A phenylalanine on a surface loop marks the binding site of the target, an archaeal nucleoside phosphorylase, and a tryptophan on a separate loop offers another aromatic surface. The binder is a 93-residue miniprotein. All structures and binding outcomes here are computed, and none comes from an assay.

Target sequence: MMGEAGSITPTCTIGDIFLPTWGLREEGTSYHYLSPDIQPSPSNELLTSLRHGLRELKVEWQEGGIWTIDAPFRETFEKIAAYADHDVGAVEMESSALMSIAMYRNVDFAAILAISDELYDKTWTPGFGSEQLKRSKDVIVETIRKVF

Starting binder sequence: GNYDIDKVLKAMEPLIELLDKILEKYGLKDEDDEQEVSEEDSQLIQNALLDVQRAAGEDSSLIKIKGPIDLAQVYHMKMKYAKSYGIQLARSQ

Structure prediction before any mutation:
């Protein structure tokens, strides 16, 4: 899966590439498929392949937890600070649910995301039309083509 | 969380309607359109977003939008909140 995510930490800025290594579950869908006690995660093989593709393109990237939320009006600065302290780098609406479904179905899944906006420092900084984001989306497409 | 789904839905409807009206008013070209909206429209968006956050009980935890609002941001907000609206509506039934 490719997509966009908002950074919750100053180490991830607009145009950065983010590889989720685990999912923080703040949505309802995953609980239909995966026990509350199990942490969603991507396929290790696909994650390794994505890392190799990015290295071959000489592209830097960030890794960490992905916060998946289905109630964006609850993206509070308190949650952002707390989750950033626990190795969560970004927030979006799909990844943990898709990881959970893939684990239930025993199929391979991984996400590669471009940072489209920033949510740290109690502000929302948009970058949705930025040149950095457009370039990163192109790099992501090229990375996926190398892996598949 | 600790929020009244019906209050949140009622607050989200005018936000989504406002975002749609703004996209139409300025003539959205594509999802990357960096055309800036007026300060007046930006304030309307921020006020509508604050209303949703307050309906959800997040009065002290509000995130303020930094810098000028453009159509790409309006489009992203519309898609995100429309998706969440459908999810919350299903839960309220």

Initially, all three binder helices touch target Phe73, while a binder loop pairs its backbone with that of target Trp124. Each variant is compared with the parent sequence, the best design up to that point.

## Variant 1: positions 8, 60 and 61

The variant combining valine 8 to phenylalanine, serine 60 to methionine and serine 61 to threonine is predicted to lose much of its affinity. In the parent, binder Val8 lies against target Phe73, Ser60 grazes target Phe77, and Ser61 hydrogen-bonds to target Glu78. Added bulk may crowd these sites, but the variant cannot be placed reliably on the target.

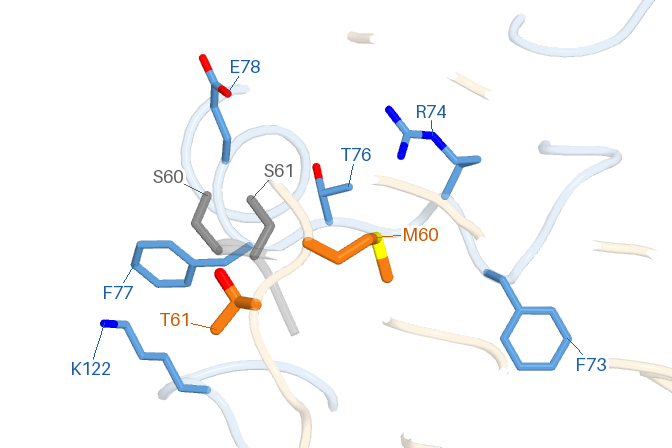
Serine 60 to methionine and serine 61 to threonine near target Thr76, Phe77 and Glu78, with old side chains gray, new ones orange and target residues blue. In every panel, a dashed line is a polar contact in that particular model; the text goes by what most predictions agree on, which may be fewer bonds.

## Variant 2: positions 8, 58 and 88

Valine 8 to arginine, glutamate 58 to aspartate and glutamine 88 to leucine together amount to a large predicted downgrade in binding. No dependable complex emerges. Arginine brings charge to a nonpolar contact with target Phe73, aspartate shortens the salt-bridge partner of target Arg74, and leucine cannot reproduce glutamine's hydrogen bond to the target Asp70 backbone. Any could contribute.

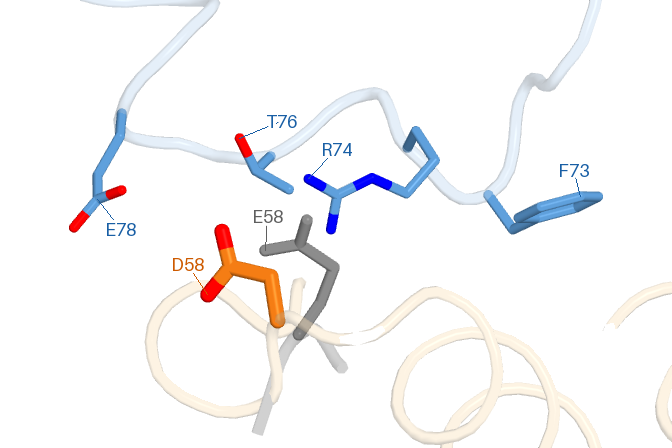
Glutamate 58 to aspartate near target Arg74 and Thr76.

## Variant 3: position 84

For serine 84 to glutamine, the predicted outcome is a large loss of affinity. Binder Ser84, on helix 3, hydrogen-bonds to the backbone of target Asp70 and rests against Pro72. The variant's binding mode is uncertain, but glutamine is probably too long for this close approach.

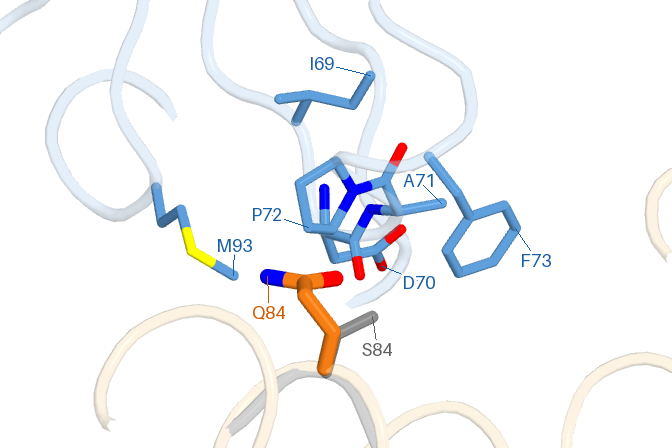
Serine 84 to glutamine, overlaid on the parent's pose, near target Asp70 and Pro72.

## Variant 4: positions 61, 80 and 88

With serine 61 to isoleucine, lysine 80 to glutamate and glutamine 88 to asparagine, the modelled interaction loses considerable strength. Isoleucine lacks the hydroxyl that bonds to target Glu78, glutamate replaces the salt-bridge partner of target Glu75 with a like charge, and asparagine may fall short of target Asp70. These explanations remain tentative without a trustworthy complex.

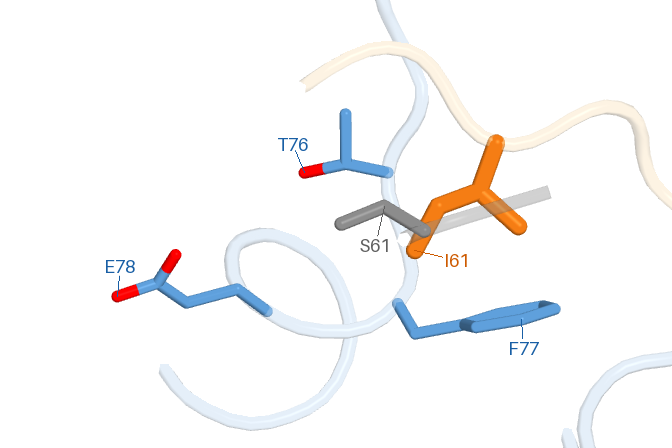
Serine 61 to isoleucine near target Thr76, Phe77 and Glu78.

## Variant 5: positions 3, 58 and 91

Tyrosine 3 to phenylalanine, glutamate 58 to aspartate and arginine 91 to glutamine are expected to render the binder less potent. Binder Tyr3 originally contacts target Phe73 and Arg74, while Glu58 and Arg91 form salt bridges with target Arg74 and Asp70, respectively. Shortening one partner and neutralizing the other may weaken both pairings, although the new arrangement is unresolved.

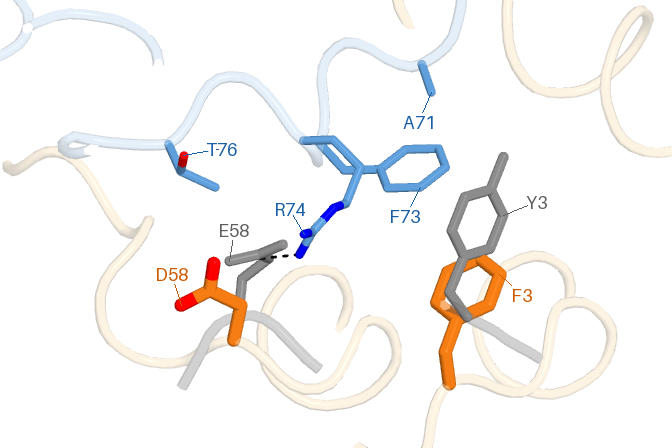
Tyrosine 3 to phenylalanine and glutamate 58 to aspartate near target Phe73 and Arg74.

## Variant 6: positions 32, 66 and 72

Introduced into the parent sequence, aspartate 32 to threonine, lysine 66 to phenylalanine and alanine 72 to phenylalanine produce a predicted loss in binding. The mutations remove a negative charge beside target Lys134, alter a residue backbone-bonded to target Trp124, and enlarge a small side chain facing target Phe128. No reliable placement shows which matters.

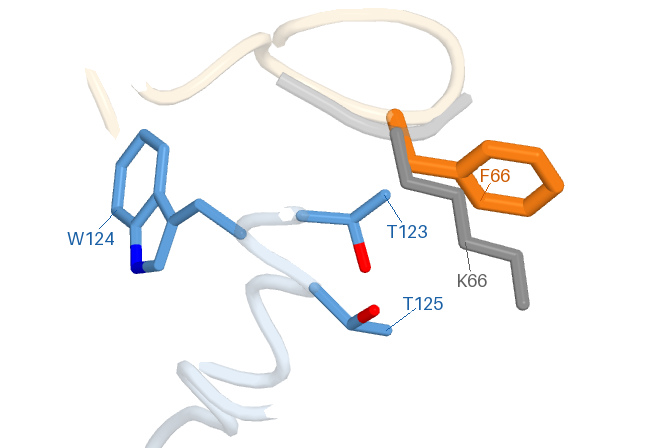
Lysine 66 to phenylalanine near target Trp124.

## Variant 7: positions 64, 66 and 88

The variant carrying lysine 64 to arginine, lysine 66 to glutamate and glutamine 88 to arginine is expected to lose affinity. Both binder lysines bond through their backbones to the target loop around Trp124, which other side chains could also permit. Arginine may fit poorly where Gln88 meets target Asp70 and Phe73, but the variant's contacts are undetermined.

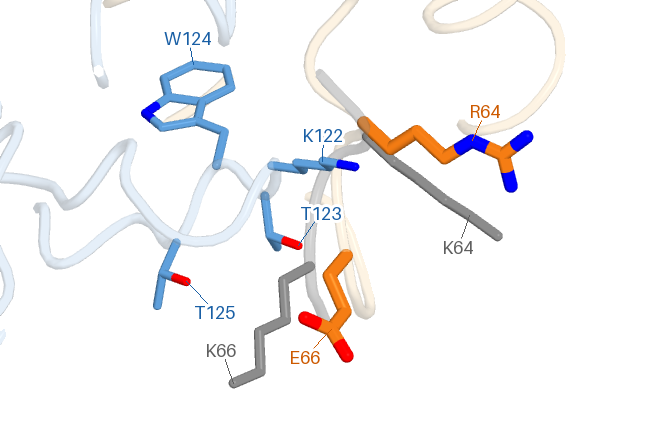
Lysine 64 to arginine and lysine 66 to glutamate near target Lys122 and Trp124.

## Variant 8: positions 32, 34 and 84

Aspartate 32 to glutamate, glutamate 34 to aspartate and serine 84 to threonine jointly represent a predicted downgrade in binding. Binder Glu32 gains a salt bridge with target Lys137, but Asp34 gives up contact with target Gly129 and approaches the like-charged Glu131. Binder Thr84 touches target Pro72 and Phe73 yet lacks serine's hydrogen bond, again suggesting that serine fits best. Binder Glu58 also loses its salt bridge with target Arg74.

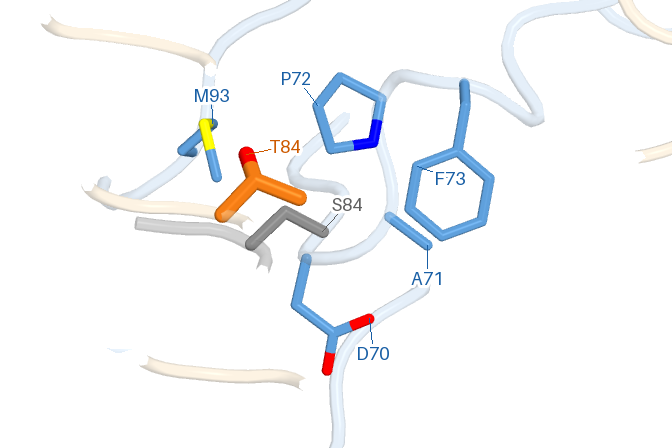
Serine 84 to threonine near target Asp70, Pro72 and Phe73.

## Variant 9: position 73

For glutamine 73 to phenylalanine, the predicted outcome is a gain of affinity. This helix 3 residue contacts target Trp124, Pro126 and Phe128 both before and after mutation, and an aromatic ring probably suits that nonpolar patch better than an amide. Elsewhere, binder Leu49 reaches target Trp124, while binder Ile65 loses it and Tyr81 loses target Phe73. This variant becomes the parent sequence.

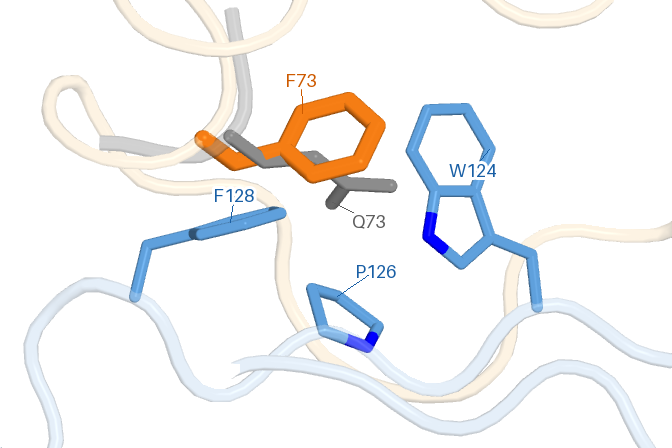
Glutamine 73 to phenylalanine near target Trp124, Pro126 and Phe128.

## Variant 10: position 57

With glycine 57 to asparagine, the modelled interaction is far weaker than that of the parent sequence. Binder Gly57 lies in the loop after helix 2 and makes no persistent target contact. The variant yields no dependable complex, and the contacts do not explain the loss.

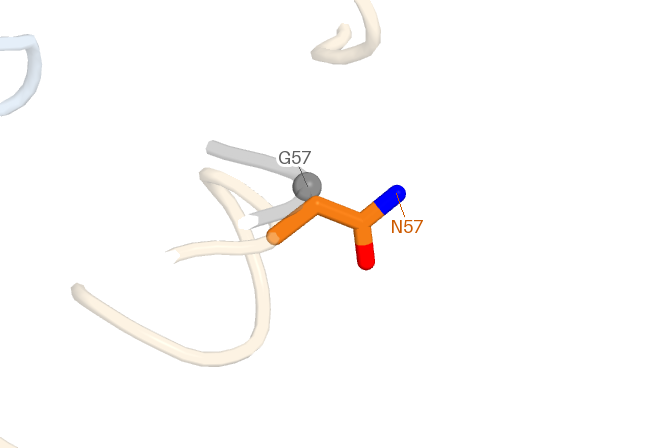
Glycine 57 to asparagine, overlaid on the parent's pose, with no target residue close enough to draw.

## Variant 11: positions 57, 65 and 70

Glycine 57 to asparagine, isoleucine 65 to valine and aspartate 70 to serine are expected to render the binder much less potent. In the parent, binder Ile65 rests on target Pro126, and binder Asp70 only brushes target Gly129. The variant's position is uncertain, and the outcome resembles that of the Gly57 mutation alone.

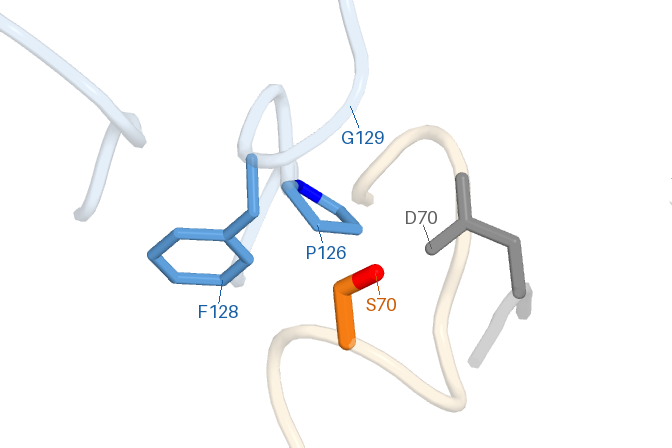
Aspartate 70 to serine, overlaid on the parent's pose, near target Phe128 and Gly129.

## Variant 12: position 65

Introduced alone, isoleucine 65 to valine produces essentially no change in predicted binding. Valine keeps the contact with target Pro126, so isoleucine's extra carbon appears dispensable. The parent sequence is retained.

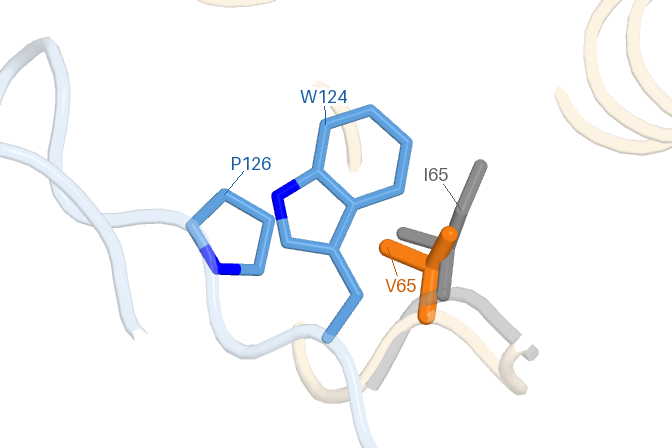
Isoleucine 65 to valine near target Trp124 and Pro126.

## Variant 13: position 59

The aspartate 59 to glutamate variant is predicted to lose affinity. Neither side chain engages the target consistently from this binder loop. Binder Ser61 regains a contact with target Phe77, which does not account for the decline.

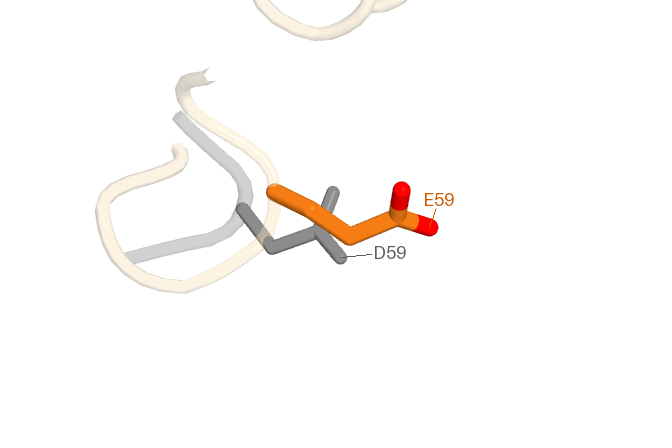
Aspartate 59 to glutamate, with no target residue close enough to draw.

## Variant 14: positions 28, 57 and 65

Leucine 28 to valine, glycine 57 to asparagine and isoleucine 65 to valine together amount to a large predicted upgrade in binding. Binder Asn57 now hydrogen-bonds to target Arg74 and the backbone of target Phe73, and touches Thr76. Binder Val65 reaches target Trp124 as well as Pro126, and Tyr81 returns to target Phe73. Binder position 28 makes no lasting target contact with either side chain.

Because Asn57 fares badly in variants 10 and 11 and Val65 alone is neutral, the benefit seems to depend on the combination. Val28 may help indirectly, but it is never tested alone. All three mutations enter the parent sequence.

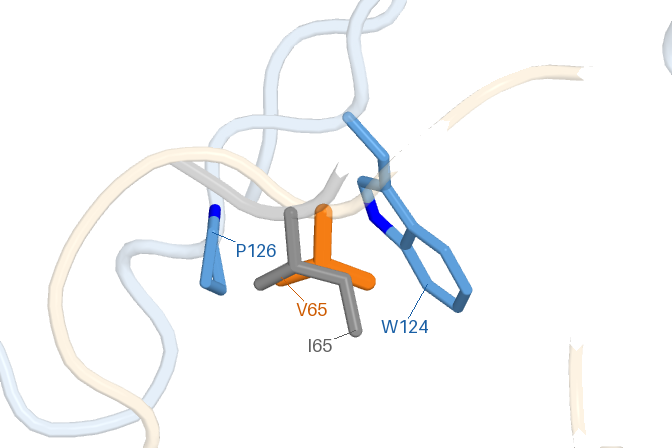
Isoleucine 65 to valine near target Trp124 and Pro126.

## Variant 15: position 63

For isoleucine 63 to leucine, the predicted outcome is a large loss of affinity. Binder Ile63 contacts target Thr76, Phe77, Thr123 and Trp124, bridging the two aromatic-bearing regions. Leucine is the same size but branches differently, so shape probably matters here, although the variant cannot be positioned reliably.

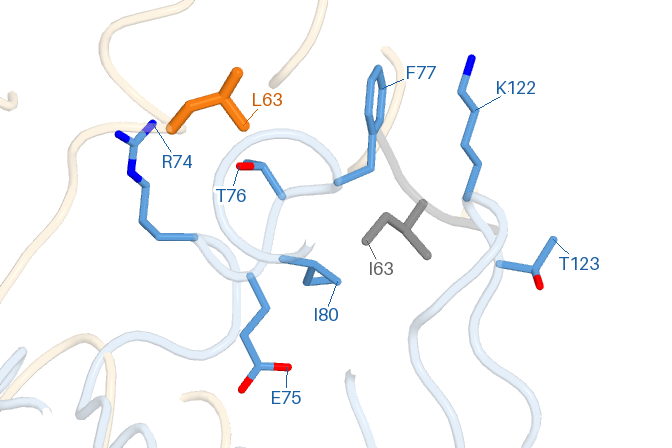
Isoleucine 63 to leucine, overlaid on the parent's pose, near target Thr76, Phe77 and Thr123.

## Final design and target preferences

The best design is variant 14, which carries Val28, Asn57, Val65 and Phe73. It is predicted to bind far better than the starting design, with a confidently modelled interface.

Final binder sequence: GNYDIDKVLKAMEPLIELLDKILEKYGVKDEDDEQEVSEEDSQLIQNALLDVQRAANEDSSLIKVKGPIDLAFVYHMKMKYAKSYGIQLARSQ

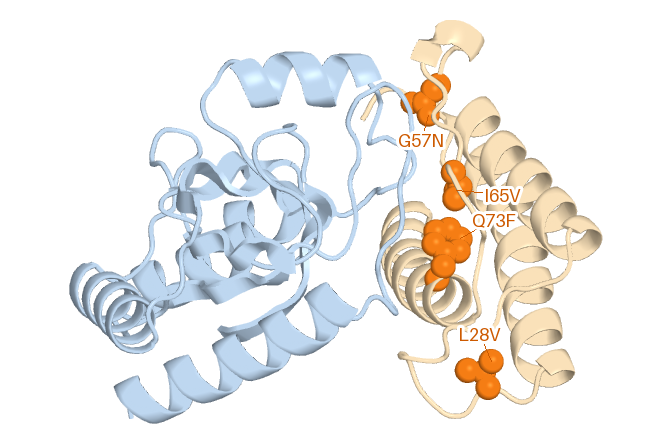
The final complex, with the target pale blue, the binder pale orange and the mutated side chains as orange spheres.

The predictions favor largely nonpolar cover for both target aromatics. Binder Tyr3, Val8, Met12, Val52, Ala56 and Tyr81 surround target Phe73. Binder Leu49, Ile63, Val65, Phe73 and Met77 meet target Trp124, with backbone hydrogen bonds from positions 64 and 66. Single mutations support an aromatic ring at binder position 73, isoleucine at 63, and either isoleucine or valine at 65.

Among polar residues, the predictions favor keeping the small Ser84 against the target Asp70 backbone. The best design also preserves binder Gln88 and Arg91 at target Asp70, Ser61 at target Glu78, and Lys83 at target Glu94, although none is tested individually. Asn57 is favored only alongside Val28 and Val65. The predictions argue against enlarging Ser84, replacing Ile63 with leucine, lengthening Asp59 or introducing Asn57 on its own.